# Side-chain substitutions in a minibinder for a MarR family regulator

A surface rich in arginine and lysine poses an awkward chemical problem. Their charged tips need water or a polar partner, while their long stems and the nonpolar residues between them can be buried. A binder has to meet both demands on one backbone. Here that surface belongs to a MarR family winged helix-turn-helix transcriptional regulator from Enterobacterales, and the binder is a helical miniprotein of 88 residues. All structures and binding effects described here are predicted, not measured.

Target sequence: MSVQISEVARSRKKIQMWVTVMMGRQHRRYRACADQRLAHLGVSSTLGWPLIMIGRHPVGIRHGKLSKELGIESPSLLRPVNQLINNGLVVREEDPTDKRAKILRLTEAGRDNSLRIEALLHELRDELFADLSDNELERFARFMECMGKRLDVHLSSLLTR

Starting binder: SGFEAQVRAAAAEARRIERFARNPRIRARGRALLAAIQAVADEMRDFYNQQLDESSPEYQREYRRLKQRLDALSDQVDDLIIEEYNAE

Predicted complex (target, then binder):
Amino acid sequence: MSVQISEVARSRKKIQMWVTVMMGRQHRRYRACADQRLAHLGVSSTLGWPLIMIGRHPVGIRHGKLSKELGIESPSLLRPVNQLINNGLVVREEDPTDKRAKILRLTEAGRDNSLRIEALLHELRDELFADLSDNELERFARFMECMGKRLDVHLSSLLTR
Amino acid sequence: SGFEAQVRAAAAEARRIERFARNPRIRARGRALLAAIQAVADEMRDFYNQQLDESSPEYQREYRRLKQRLDALSDQVDDLIIEEYNAE
């Protein structure tokens, strides 16, 4: 089920609406495929995603920011983070910019595990983008960046109201 | 959790369709999807309250089962949104 080229004459409004709906659907499907790959490695999706997200912040990340980036409520992140700490993959340290705050960072073992997961996800992404040229992929990346900036403006105006 | 955020988003759309779609058949489908989404959410809440080890195979299997069902329901809501919009 997909939009056919013969339907290109559909109004700009319908195309815009379709794209925004499909962005959500394809992200869910990507996550489902990723979770299946993690399961084959015996990696819990509820632990694996926080692990790699912490790894993407080499200087460390606060619990609140991590929960925001993962799209989950801060209390719901407590058990996964504690399990990662108990497993020796994550440590909680003082934030060097504010001694009253704590940040999360990967241990060496956490980094090794995070890199293994990222390699697996890279393989999935290679498969997903196999039919795009480098030029097409770069165009798509620029579109996503531009849309993100527009959304940042709108979200910032909501906070100032 | 990401599961909870997805439930809220899918339920909000299904409820909007159930309340406001012009076509009565589309409204009825919205109502059915809302009920199904709520049922999955309740099942996940009951499961989460058992406080199983999240690294355990038992937890992973059940979480994956519920997530797959929620994903299918989210896809059905997406289809219904597109159908509603095209019917204008």

Each mutant is built on, and compared with, the baseline, meaning the best design so far. Substitutions always refer to the binder.

## Q51M

Binder Q51, in the loop between helices 2 and 3, lies against target R79. Methionine here is expected to enhance affinity, and the mutant becomes the baseline. M51 hydrogen-bonds to R79 through its backbone, while the backbone bond from binder L52 switches from R79 to target Q83. The gain may therefore come from how the loop settles.

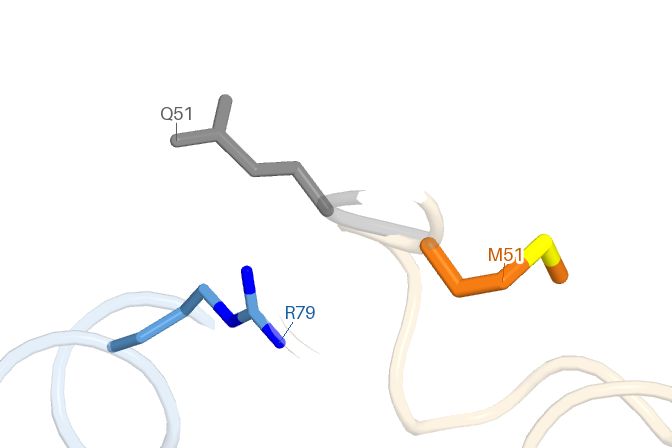
Q51M beside target R79, with the old side chain gray, the new one orange and target residues blue, as in all close-ups. Throughout, dashed lines are the polar contacts of just the one model drawn; the text counts only contacts that most of the models share.

## Y48N

Binder Y48, on helix 2, rests against target R79 and hydrogen-bonds to it through the backbone. The substitution is expected to reduce affinity and is dropped. Asparagine hardly reaches R79, and backbone bonds gained elsewhere evidently do not compensate. The arginine probably benefits from a broad ring alongside it.

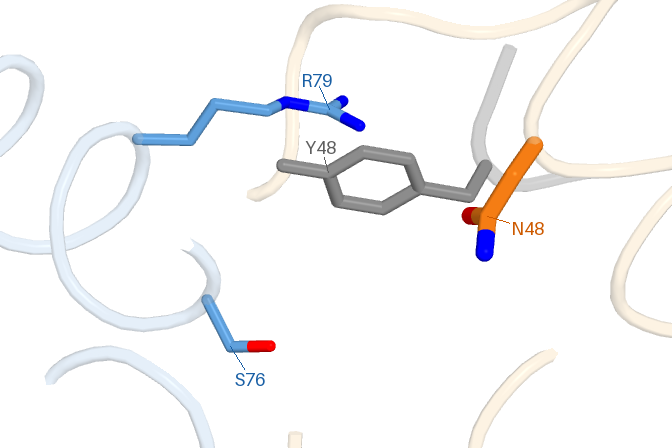
Y48N with target S76 and R79.

## E54W/D71F

In the binder's loop, E54 forms a salt bridge with target R79, hydrogen-bonds to T46 and makes backbone bonds to S44 and Q83. Binder D71, on helix 3, only grazes target R28 and A32. Together the substitutions are expected to reduce affinity sharply, so neither is kept. No reliable bound arrangement emerges. Two bulky rings may crowd the interface, but their effects cannot be separated.

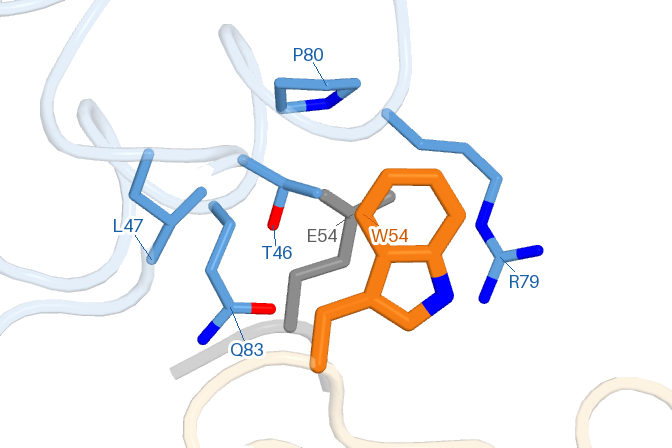
E54W among target T46, L47, R79, P80 and Q83.

## G2Y/E54L

Binder G2, at the start of helix 1, brushes target L70 and I72, while E54 has the salt bridge and hydrogen bonds just described. This pair is expected to enhance affinity and is carried forward.

Y2 lies against target R31. L54 gives up the salt bridge and the T46 bond, keeps the backbone bonds, and nestles among target L47, R79, P80 and Q83. Binder Y59 takes over at T46, where binder Y63 loses contact. Added nonpolar burial plausibly outweighs the lost charge pair, though either substitution could be responsible.

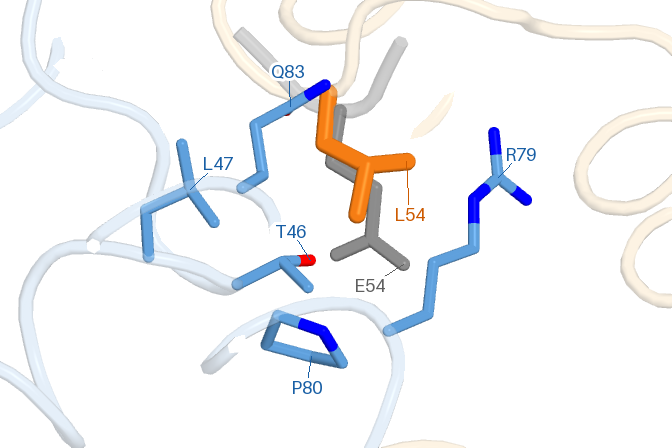
E54L among target T46, L47, R79, P80 and Q83.

## D75E

Binder D75, on helix 3, forms salt bridges with target R25 and R28. Lengthening it by a methylene is expected to reduce affinity, and aspartate stays. E75 retains contact with R25, including a backbone hydrogen bond, but neither salt bridge survives. The charge is the same, so the carboxylate is presumably misplaced.

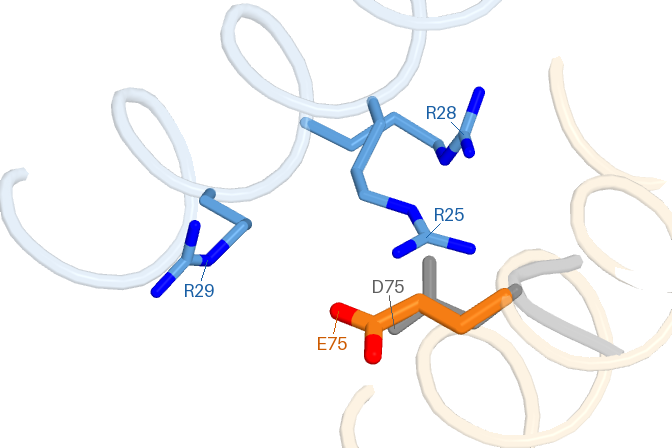
D75E near target R25, R28 and R29.

## Y2R

The ring of binder Y2 sits against target R31. With arginine in its place, affinity is expected to fall, so the baseline stands. R2 still touches R31 and adds a hydrogen bond to the backbone of target L70, but it brings positive charges close together. That repulsion is the likely cost.

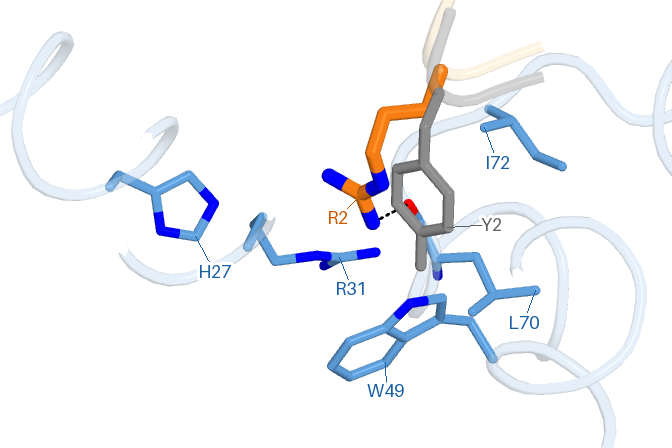
Y2R with target H27, R31, W49, L70 and I72.

## Q6K/Y85N

Binder Q6, on helix 1, contacts target R28, and Y85, late in helix 3, covers target K13, K14 and M17. A large reduction in affinity is expected, and both substitutions are discarded. The complex cannot be modelled with confidence. Lysine may repel R28 and asparagine may leave M17 uncovered, and either could suffice.

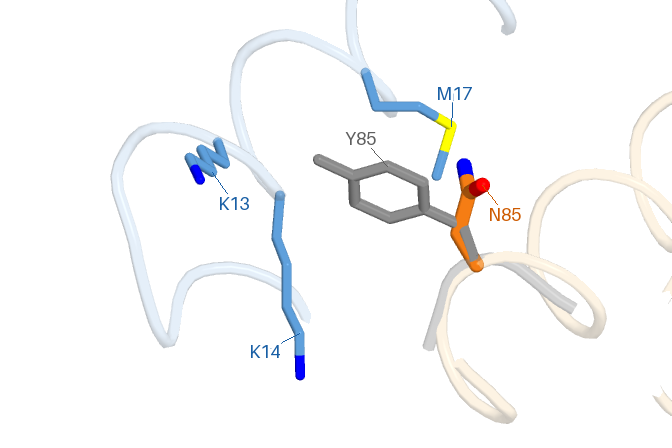
Y85N laid onto the baseline pose, with target K13, K14 and M17.

## D75Y

This mutant puts tyrosine in place of the aspartate that bridges target R25 and R28. It is expected to reduce affinity greatly and is set aside. The prediction yields no dependable pose. Tyrosine removes the charge and adds considerable bulk, which may explain why it fares worse than glutamate.

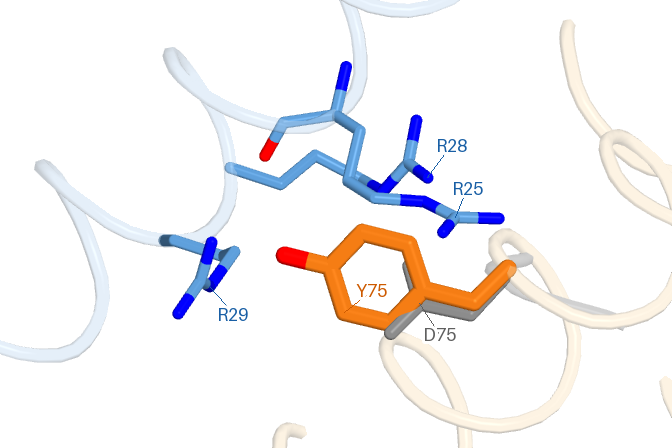
D75Y laid onto the baseline pose, with target R25, R28 and R29.

## A5H

Binder A5, on helix 1, makes only glancing contact with target G71. Histidine is expected to leave affinity about the same and is not adopted. The larger side chain engages G71 no more closely, apparently finding nothing useful within reach.

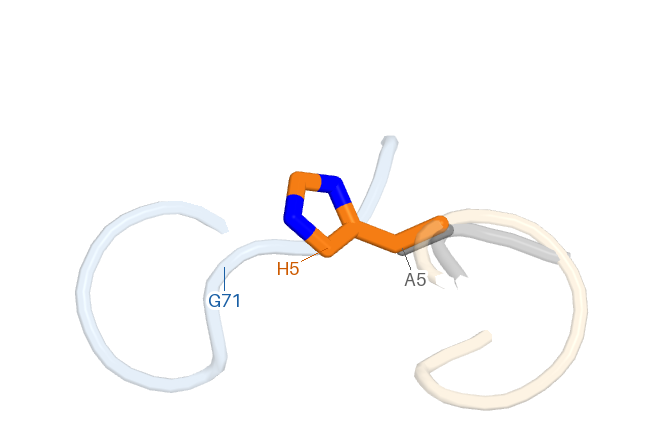
A5H beside target G71.

## D53P/D78Q

Binder D53, in the loop, skims target R79 and Q83. D78, on helix 3, touches target V21 and forms salt bridges with R25 and R28. The combination is expected to reduce affinity and is not retained.

Q78 still contacts V21 and R25 and hydrogen-bonds to R28, but the salt bridges are gone, as is the backbone bond from binder D75 to R25. Lost charge pairing is a plausible cause. However, P53, though still peripheral, may contribute, since the neighboring loop contacts also rearrange.

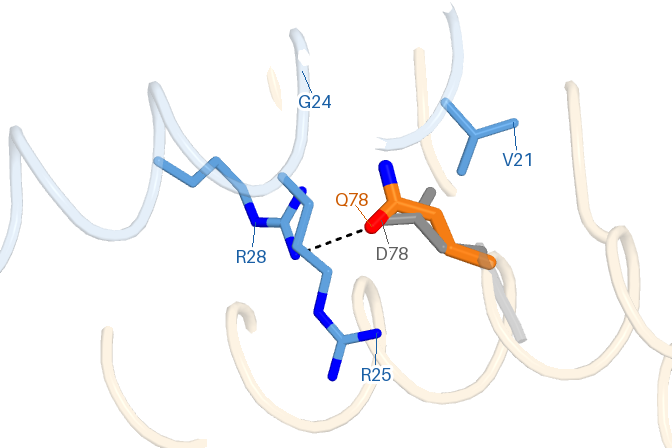
D78Q with target V21, G24, R25 and R28.

## M51L/S55N

Both positions are in the binder's loop, where M51 has its backbone bond to target R79 and S55 sits at the fringe of target S44, L47, Q83 and N87. Little change in affinity is expected, and the baseline remains.

L51 preserves the backbone bond. N55 touches L47 and hydrogen-bonds to S44 and to the backbone of target G42 and S44. The contacts do not explain why these additions bring no net gain.

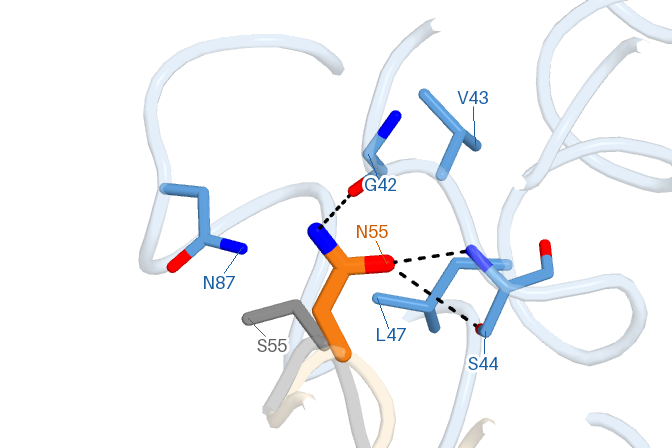
S55N with target G42, V43, S44, L47 and N87.

## S55N/Q60M

The substitution of loosely engaged S55 now comes with one on helix 3, where binder Q60 touches target S44 and hydrogen-bonds to the backbone of G42. This mutant is expected to enhance affinity and becomes the baseline.

N55 makes the same bonds as before, and M60 stretches across target A39, G42, V43 and S44. Binder Y63 also gains contact with target S45. Methionine may cover this patch while asparagine satisfies its backbone. The previous mutant points toward M60 as a contributor, but neither substitution is tested alone.

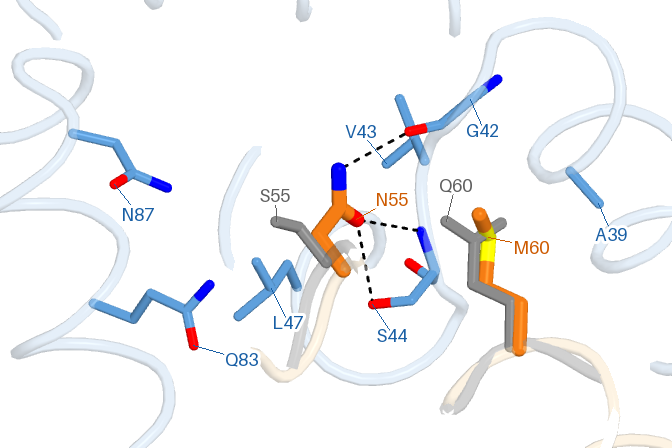
Q60M and S55N with target A39, G42, V43, S44, L47, Q83 and N87.

## Q6V

Binder Q6 lies along target R28. Valine is expected to reduce affinity severely, so glutamine is retained. No convincing complex is predicted. A short, branched side chain may reach R28 poorly and suit the helix less well, while lysine, tried earlier, has length but a like charge. Still, the modest original contact does not fully explain so large an effect.

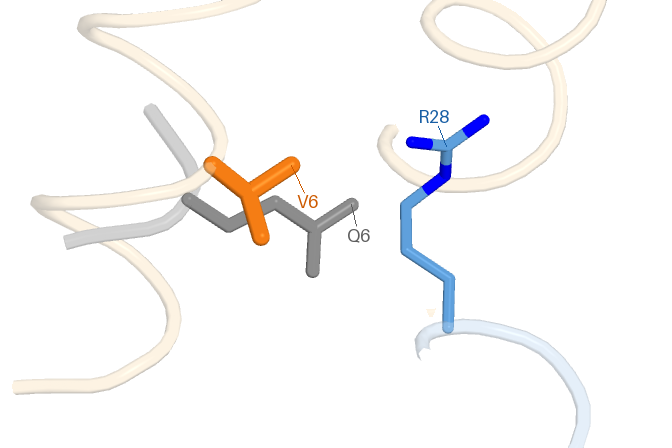
Q6V beside target R28.

## E13N/D75E

Binder E13, on helix 1, has no persistent target contact, whereas D75 pairs with target R25 and R28. Affinity is expected to stay roughly unchanged, and neither substitution is kept.

N13 remains uninvolved, and E75 again loses the salt bridges. The contacts do not show why that is tolerated here. E13N or the newer baseline may offset it, so the cost of glutamate seems to depend on context.

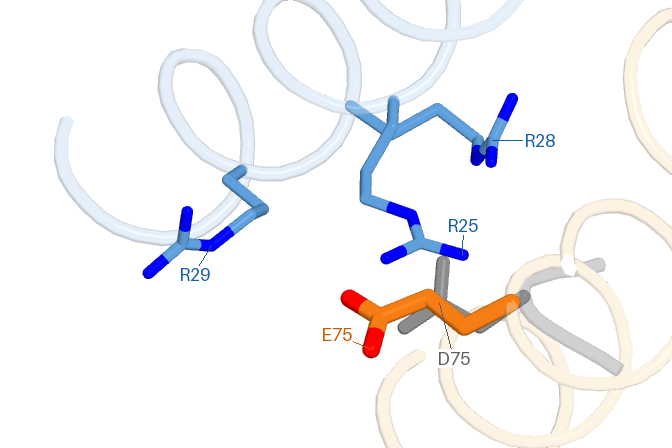
D75E near target R25, R28 and R29.

## S74A/D75E

These neighbors on binder helix 3 both meet target R28, S74 by simple contact and D75 by a salt bridge, which it also makes with R25. The pair is expected to reduce affinity and is left behind.

A74 still touches R28, but E75 forms no salt bridge, and binder Y2 loses contact with target H27. The result fits a preference for aspartate, although alanine may share the blame.

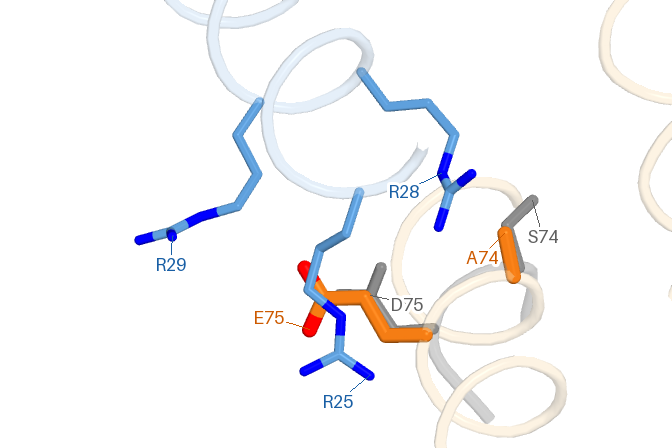
D75E and S74A with target R25, R28 and R29.

## E4R/F20D

On binder helix 1, E4 hydrogen-bonds to target S76, and F20 has no lasting contact with the target. No appreciable change in affinity is expected, so the baseline holds. R4 also bonds to S76, and D20 stays out of the interface. A serine hydroxyl can donate or accept a hydrogen bond, which probably lets it tolerate either charge.

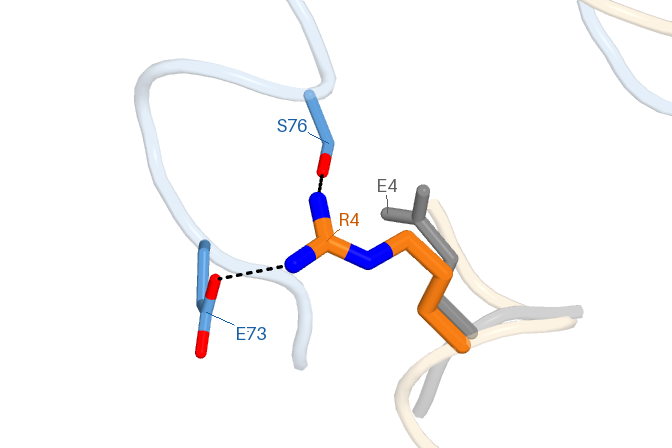
E4R with target E73 and S76.

## S1G

The binder's first residue hydrogen-bonds to target S76 through its backbone. Glycine is expected to have essentially no effect on affinity and is not taken up. G1 makes the same bond, suggesting that the serine side chain adds little.

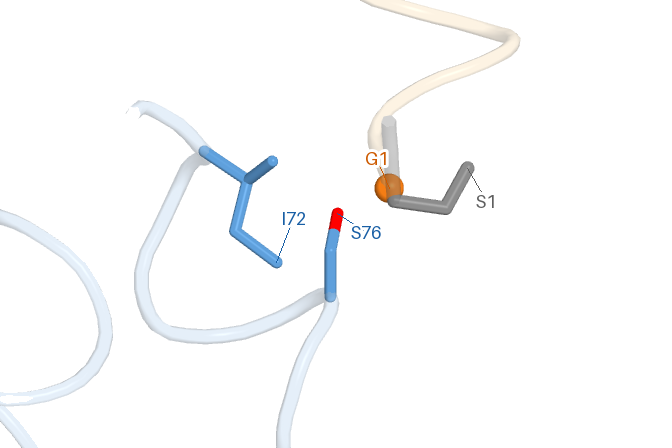
S1G with target I72 and S76.

## The resulting design

The best design overall is the S55N/Q60M mutant, which carries G2Y/Q51M/E54L/S55N/Q60M relative to the start. Its interface is predicted with confidence, and its affinity is expected to be greatly enhanced over that of the starting binder.

Final binder: SYFEAQVRAAAAEARRIERFARNPRIRARGRALLAAIQAVADEMRDFYNQMLDLNSPEYMREYRRLKQRLDALSDQVDDLIIEEYNAE

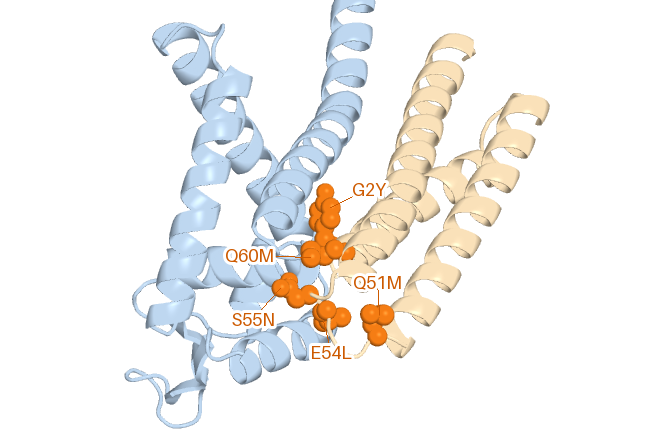
The whole final complex, with the target pale blue, the binder pale orange and side chains that differ from the start as orange spheres.

## What this target wants from a binder

At target R25 and R28, the predictions favor short acidic side chains at binder positions 75 and 78, supported by D79, with glutamine retained at position 6. At target R31 and R79, they favor tyrosines at binder positions 2 and 48.

Around the binder's loop, they favor methionine at 51, leucine at 54 against target L47 and P80, and asparagine at 55 with methionine at 60 along the target stretch from A39 to S44. The evidence for the last three comes from paired substitutions. Binder I82 and Y85 cover target V21 and M17, though their separate contributions are untested. Positions 1, 4, 5, 13 and 20 appear tolerant of the changes tried.

The predictions argue against positive charge beside the target's arginines, a small side chain at 48, valine at 6, and tyrosine or, less consistently, glutamate at 75. Tryptophan at 54 with phenylalanine at 71 is also disfavored, as is neutralizing D78 with a proline at 53.